# Mutating a minibinder against a MerR family regulator

The target is a MerR family transcriptional regulator from Pseudomonadota.

Target sequence: MFSIGELSKSSGVKVPTIRYYEQIGLLEPTDRSQGNQRRYEAEGLKRLTFIKHARDLGFSLDGIRSLLQLSQQEGKACRKATAIVQEHLTDVQKRIQKLQRLESELDRMLDCHENCKAQCSVLESLSDHSHCLSEH

Starting binder sequence: QSPQFQRALRLLQEAPKRPNGLQGAREAIAAVRAYLEDFIREKGVPGPRARRILQQMAEAGERMLRGAQDLGEPEDAMEEAGEEIYAAMDQL

This is the structural model for those sequences.
């Protein structure tokens, strides 16, 4: 049997986040009964741990909901789960490309500053990057 | 759980999915702020506690606005900030 505080410690998920997941339907509402609730709360820990692991991998909450639903379908969900993971991988690849473009832009700003030394300052480079480009 | 709370929660959940995520974030933040301010007034929440809760919400709201403009994964960044906004609501 886990209190919400014990559930939080065991999963590494903060108490308000656990309550948020309950409010949005990712977790079943917590039963306040104390009796033989241990098996029910053990299932809650397993589900919460799954949610945390998927969030650590960057899955959206809707994606996690889909994966949780598929995990309840023994043996028949592999193709659908693979499709969800593939879509997420594609999204991650798009993020990498966007960050690489950002990296390139910053590199150009620094190169422009270095190459336009006679007429550039740090403040000018930050305020008007196009000025340095025109000097080459 | 009041209708104002449910509306704020709904807007918080839907903002990352909106085509205009920035507008979605602004609407969710406004709804949460209104809920918190009304609750603080109605329940007489002590000033220092009220200020902490509103500051936490404001900081999480700014992260949500930045998340909406994230070049990599705006939906995920907005969802993470939304969890923090909910944490402010949950203190009441």
């Amino acid at each position: 049997m886990f209190s919400i505080g014990e559930l939080s410690k065991s999963s590494g998920v903060k108490v308000p986040t656990i309550r948020y997941y309950e409010q949005i339907g990712l977790l079943e509402p917590t039963d306040r009964s104390q009796g033989n609730q241990r098996r029910y709360e053990a299932e809650g820990l397993k589900r919460l741990t799954f949610i945390k692991h998927a969030r650590d991998l960057g899955f959206s909450l809707d994606g996690i909901r889909s994966l949780l639903q598929l995990s309840q379908q023994e043996g028949k969900a592999c193709r659908k789960a693979t499709a969800i993971v593939q879509e997420h991988l594609t999204d991650v690849q798009k993020r990498i490309q966007k960050l690489q473009r950002l990296e390139s832009e910053l590199d150009r700003m620094l190169d422009c500053h270095e190459n336009c030394k006679a007429q550039c300052s740090v403040l000018e480079s930050l305020s008007d990057h196009s000025h340095c480009l025109s000097e080459h | 759980q009041s209708p104002q709370f449910q509306r704020a929660l709904r807007l918080l959940q839907e903002a990352p999915k909106r085509p205009n995520g920035l507008q979605g974030a602004r609407e969710a933040i406004a709804a949460v702020r209104a809920y918190l301010e009304d609750f603080i007034r109605e329940k007489g929440v002590p000033g220092p506690r009220a200020r902490r809760i509103l500051q936490q919400m404001a900081e999480a709201g700014e992260r949500m606005l930045r998340g909406a403009q994230d070049l990599g994964e705006p939906e995920d960044a907005m969802e993470e900030a939304g969890e923090e906004i909910y944490a402010a609501m949950d203190q009441l």

All structures and outcomes here are computed rather than measured, with each change in binding reflecting how a prediction rates that mutant's interface.

1. Problem: Binder loop residue E73 rests against target R95. What does E73Y do?

Solution: It scores far below the starting design, which remains the current lead, and no reliable binding pose emerges. Tyrosine removes a negative charge beside an arginine, which may be the cost.

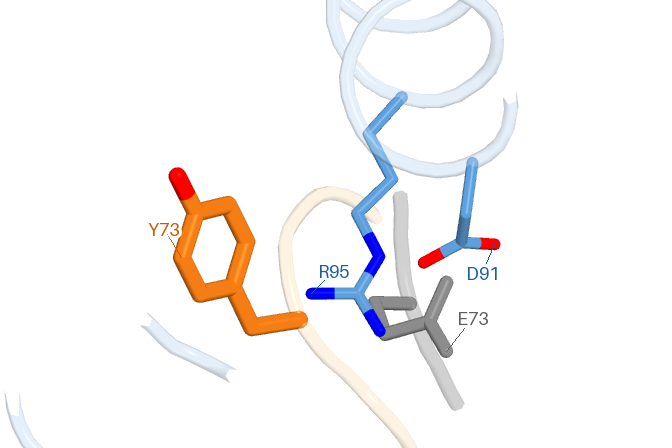
E73Y beside target D91 and R95, with the old side chain in gray, the new one in orange and target residues in blue. Throughout, dashed lines are the polar contacts of just the one model drawn; only those that persist from model to model count as bonds in the text.

2. Problem: In the binder's first helix, F5 touches target Q23. In its fourth, E79 forms a salt bridge with target R55, contacts S60 and L61, and hydrogen bonds to the L61 backbone. How do F5V and E79I fare together?

Solution: The pair is computed to be strongly unfavorable, and the binder's placement becomes uncertain. Isoleucine cannot make either polar bond, though the smaller side chain at position 5 may also contribute.

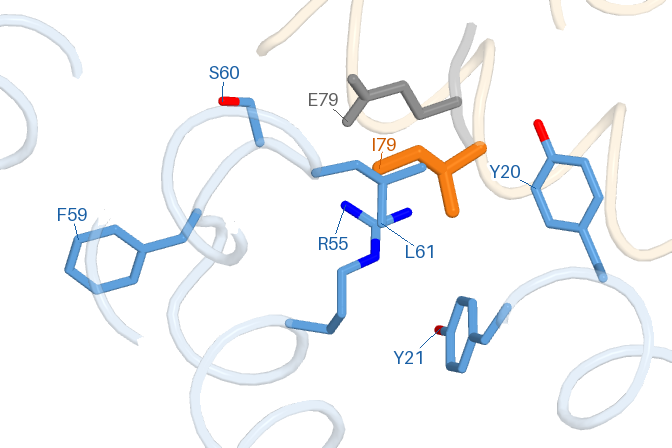
E79I, overlaid on the earlier design's pose, near target R55, S60 and L61.

3. Problem: Binder E62, in helix 3, has no consistent target contact. E83, in helix 4, touches target Y20 and Y21, hydrogen bonds to Y21 and pairs with R55. What follows from E62R with E83M?

Solution: This mutant scores far below the current lead. With two mutations and no dependable pose, the cause stays unresolved.

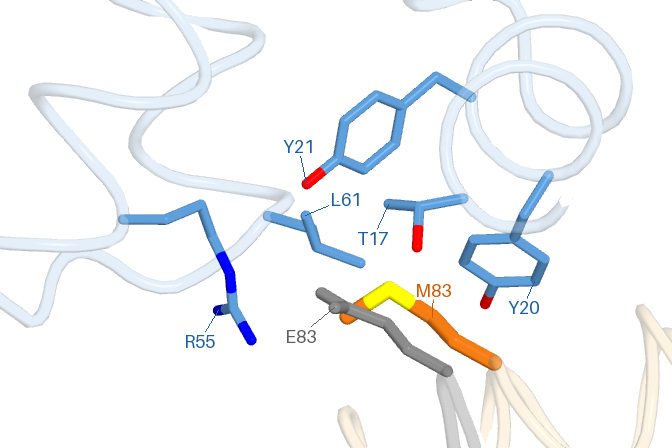
E83M among target T17, Y20, Y21, R55 and L61.

4. Problem: Y86, on binder helix 4, lies against target R19, Y20 and Q23. What happens with Y86Q?

Solution: The mutation is computed to be highly unfavorable and leaves no convincing complex. Glutamine probably cannot replace the broad, flat surface that a ring offers these three residues.

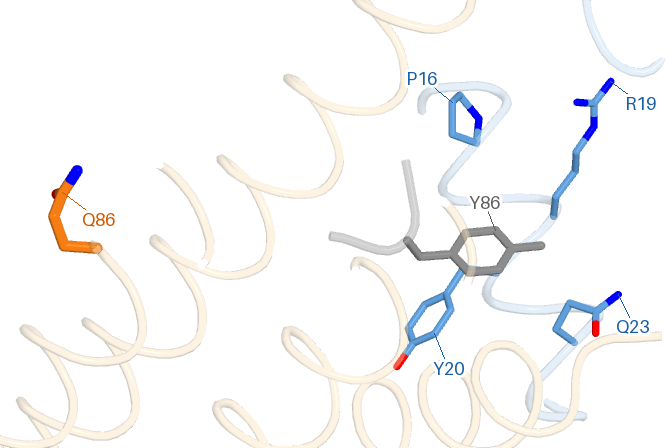
Y86Q, overlaid on the earlier design's pose, near target P16, R19, Y20 and Q23.

5. Problem: Next along the binder, A87 touches target P16. How does A87M compare?

Solution: It scores below the current lead, without a trustworthy pose. The space against the proline may be too shallow for a long side chain.

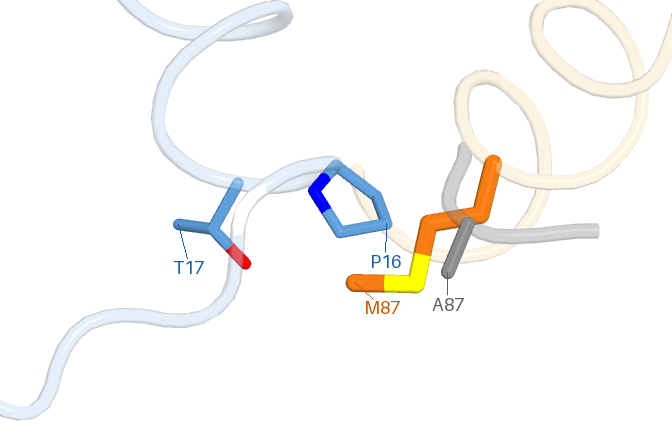
A87M beside target P16 and T17.

6. Problem: Binder loop residue G72 only grazes target R95 and K98, while E83 engages target Y20, Y21 and R55. What do G72V and E83I do together?

Solution: The mutant scores above the current lead and replaces it, so both mutations carry forward. V72 meets target L99, and I83 sits against target T17 and Y20. Binder E80 picks up a salt bridge with target R55, while binder L9 loses touch with target Y20. Added nonpolar packing plausibly helps, but neither mutation can be credited alone.

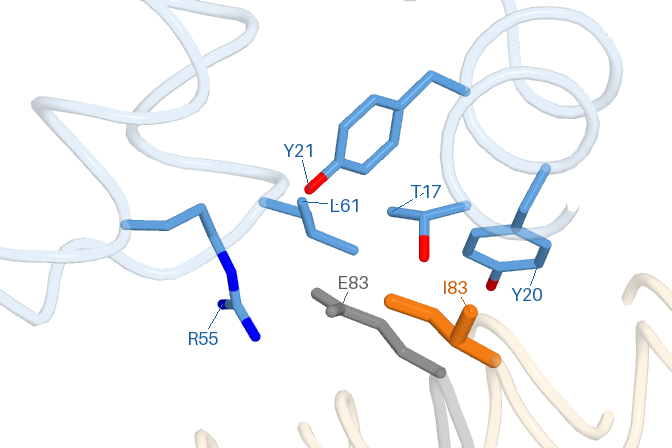
E83I among target T17, Y20, Y21, R55 and L61.

7. Problem: Binder A87 still faces target P16. What is the effect of A87L?

Solution: Leucine is computed to be very unfavorable, and the binder cannot be placed reliably. As with methionine, extra bulk may keep helix 4 from seating.

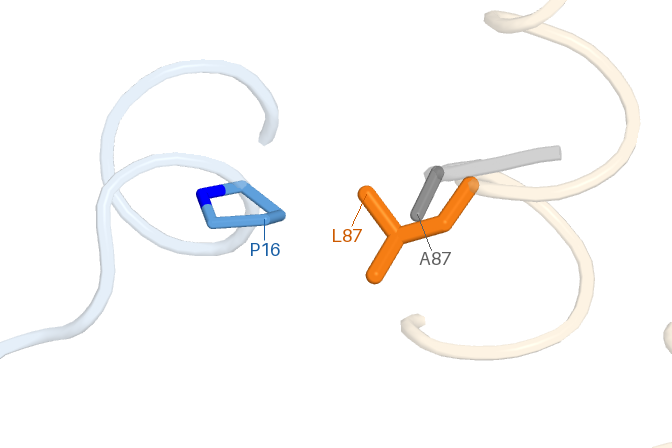
A87L beside target P16.

8. Problem: Binder loop residue L71 brushes target K98 and L102, and E79 bonds to target R55 and the L61 backbone. How does L71I with E79W fare?

Solution: The combination scores below the current lead. I71 contacts target L102, and W79 spreads across target Y20, Y21, R55 and L61. Binder L9 regains target Y20, but both E79 polar bonds and the E80 salt bridge disappear. The wider packing apparently does not repay those losses, although the share due to L71I is unknown.

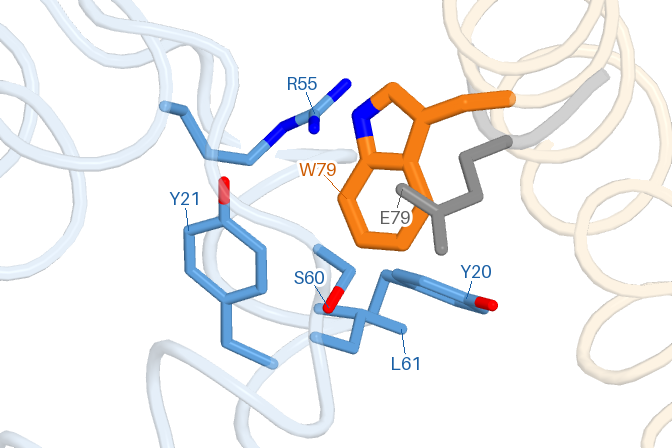
E79W among target Y20, Y21, R55, S60 and L61.

9. Problem: Q13 in binder helix 1 touches target I24, and E75 in helix 4 touches target S60. What comes of Q13L plus E75Y?

Solution: Together they are computed to be strongly unfavorable. Both make the surface more hydrophobic, but there is no credible pose to show which one matters.

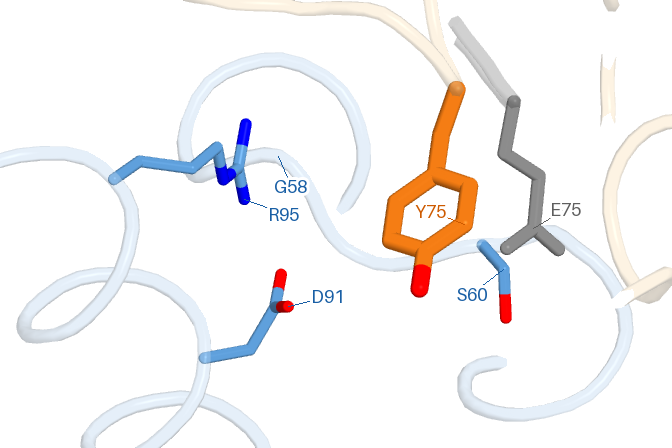
E75Y near target G58, S60, D91 and R95.

10. Problem: Binder E79 holds target R55 and L61, while Y86 covers target R19, Y20 and Q23. What about E79S with Y86L?

Solution: The result scores far below the current lead, with no settled binding mode. Serine is short and uncharged, and leucine has no ring, so two contact patches probably suffer at once.

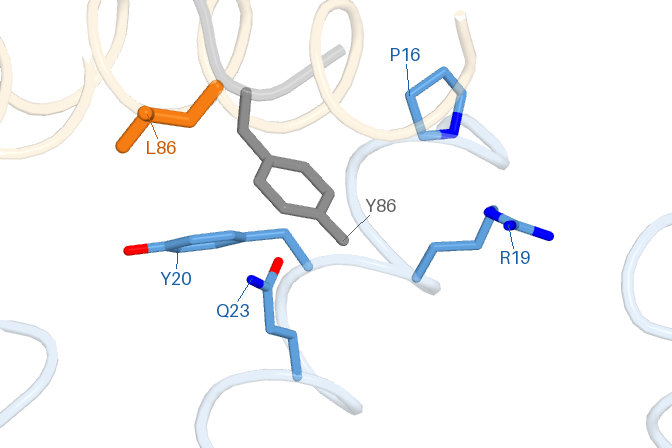
Y86L near target P16, R19, Y20 and Q23.

11. Problem: Near the end of binder helix 4, D90 touches target R19 and forms a salt bridge with it. What does D90W do?

Solution: It is computed to be highly unfavorable, leaving the pose in doubt. Tryptophan can stack against arginine, but here the small acid seems a much better match.

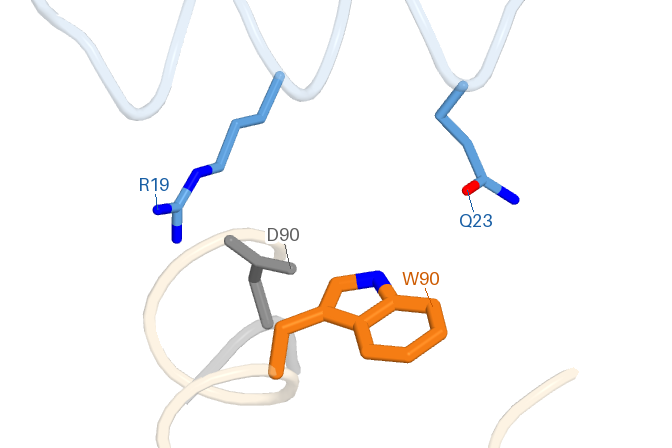
D90W beside target R19 and Q23.

12. Problem: Binder E75 contacts target S60, next to where E79 meets target R55 and L61. How do E75D and E79S compare with the current lead?

Solution: They score far below it and yield no reliable complex. Every mutant that replaces E79 has lost ground, suggesting that its polar bonds matter, though each carries a second mutation.

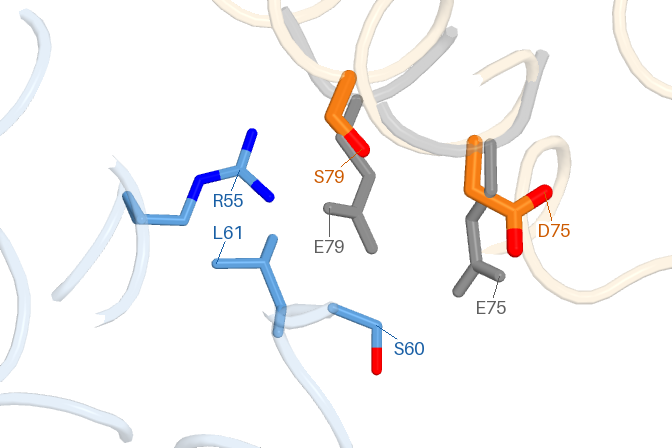
E79S and E75D near target R55, S60 and L61.

13. Problem: D76, early in binder helix 4, forms a salt bridge with target R55. What happens with D76Y?

Solution: The mutation is computed to be strongly favorable, and this mutant becomes the current lead. Y76 lies against target R55 and G58 and hydrogen bonds to the R55 backbone. Binder E79 and E80 already pair with that arginine, so a third acid may be worth less than a ring covering the surface beside the glycine.

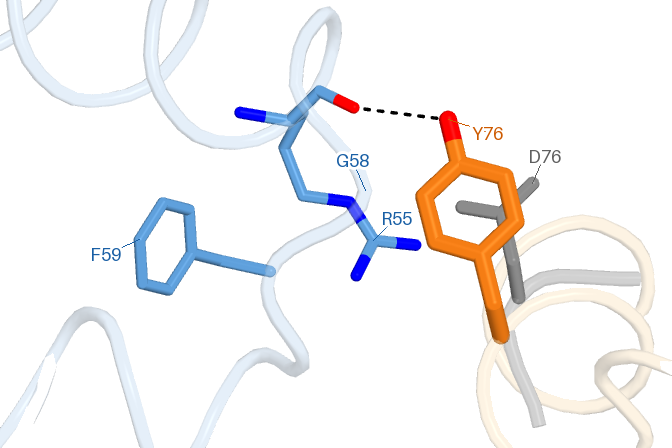
D76Y beside target R55, G58 and F59.

14. Problem: Binder E73 now both touches target R95 and forms a salt bridge with it. What is the effect of E73D?

Solution: Aspartate scores above glutamate and is kept in the current lead. D73 makes the same contacts, so they do not explain the gain. Perhaps the shorter side chain gives up less freedom in pairing with the arginine.

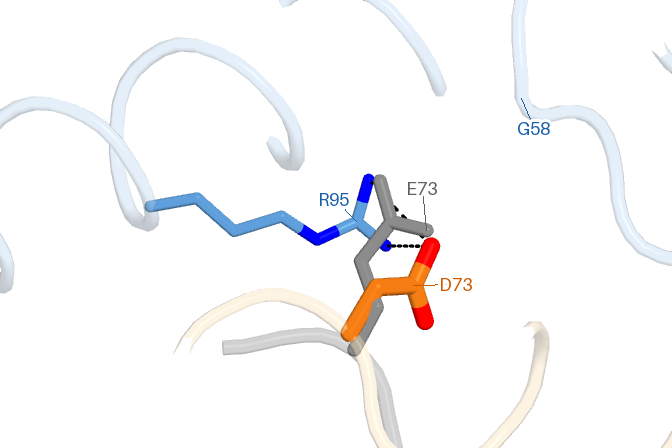
E73D near target G58 and R95.

15. Problem: In the current lead, binder E75 only skims target S60. How does E75L fare?

Solution: It is computed to be unfavorable. L75 makes fuller contact with target S60, but binder E79 loses its packing against target R55. A leucine against a polar serine probably gains little while disturbing a more useful neighbor.

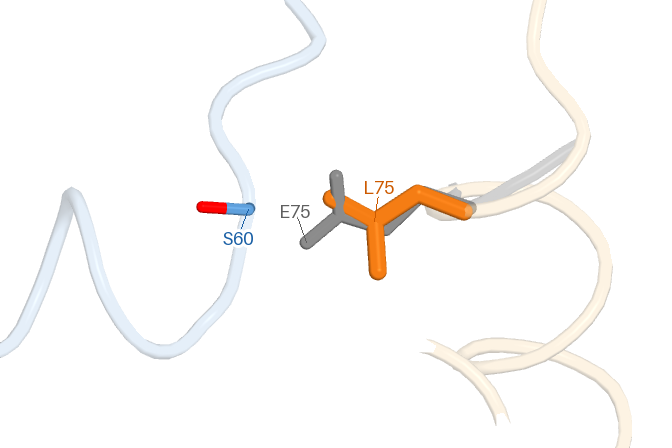
E75L beside target S60.

16. Problem: Binder Y86 rests on target R19, Y20 and Q23, and D90 pairs with that same arginine. What do Y86Q and D90R do together?

Solution: This mutant scores far below the current lead and has no dependable pose. Placing a positive charge by target R19 is likely repulsive, but Y86Q was very costly alone and could account for the drop.

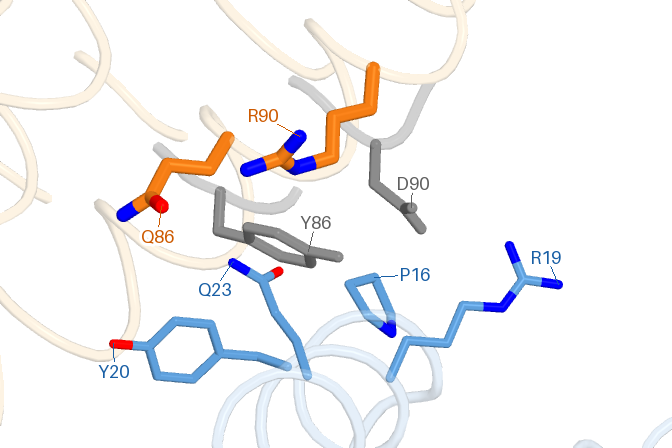
Y86Q and D90R near target P16, R19, Y20 and Q23.

17. Problem: Q6 in binder helix 1 lightly touches target Q23, which Y86 contacts along with target R19 and Y20. What follows from Q6R with Y86F?

Solution: The pair scores about level with the current lead and is not carried forward. R6 makes no lasting target contact, while F86 keeps all three partners. This suggests that the ring matters more than the tyrosine hydroxyl.

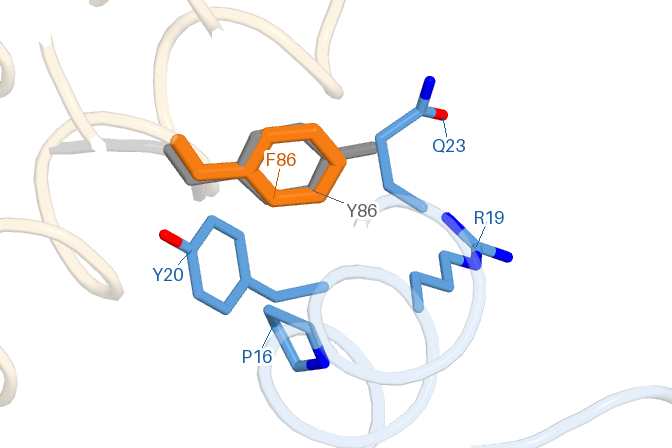
Y86F near target P16, R19, Y20 and Q23.

18. Problem: With binder Y86 still against target R19, Y20 and Q23, what does Y86L do alone?

Solution: Leucine is computed to be very unfavorable. L86 retains only target Y20, and binder L9, Q13 and K17 lose their packing with target Q23, I24 and D62, respectively. The ring may therefore also help hold the binder at an angle that brings helix 1 into contact.

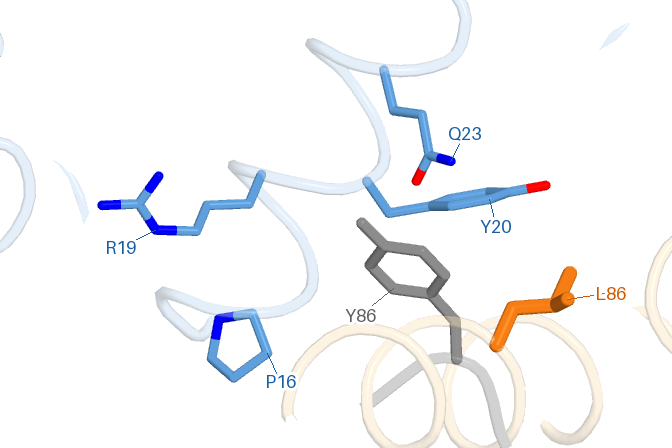
Y86L beside target P16, R19, Y20 and Q23.

19. Problem: Binder Y76 lies against target R55 and G58 and hydrogen bonds to the R55 backbone. How does Y76Q compare?

Solution: It scores below the current lead. Q76 keeps the hydrogen bond but loses the packing, which suggests that the ring supplies part of tyrosine's advantage.

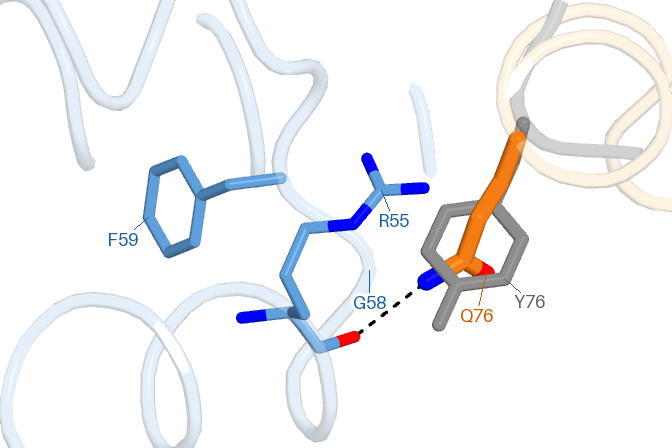
Y76Q beside target R55, G58 and F59.

The best design overall is mutant 14, which carries G72V, E73D, D76Y and E83I. It scores far above the start, and its interface is predicted with confidence.

Final binder sequence: QSPQFQRALRLLQEAPKRPNGLQGAREAIAAVRAYLEDFIREKGVPGPRARRILQQMAEAGERMLRGAQDLVDPEYAMEEAGIEIYAAMDQL

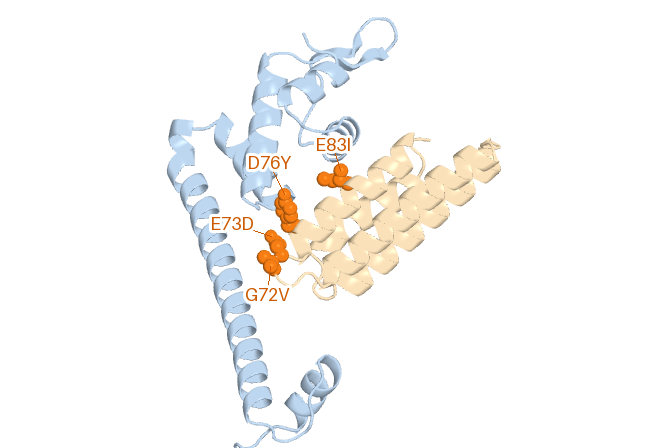
The final complex, with the target in pale blue, the binder in pale orange and side chains that differ from the start as orange spheres.

Against this target, the predictions favor an interface carried by binder helix 4 and the loop before it, with helix 1 touching target Q23, I24 and D62. Around target R55, they favor tyrosine at binder position 76 alongside the acids E79 and E80, although E79 was only changed in pairs and E80 never. Near target R19, they favor an aromatic ring at 86, a small alanine at 87 and aspartate at 90. Target R95 is best matched by aspartate at 73. Nonpolar V72 and I83, which reach target L99 and Y20 respectively, are favored as a pair.

The predictions argue against bulk at binder position 87, glutamine or leucine at 86, leucine at 75, and large aromatics in place of the acids at 73 and 90.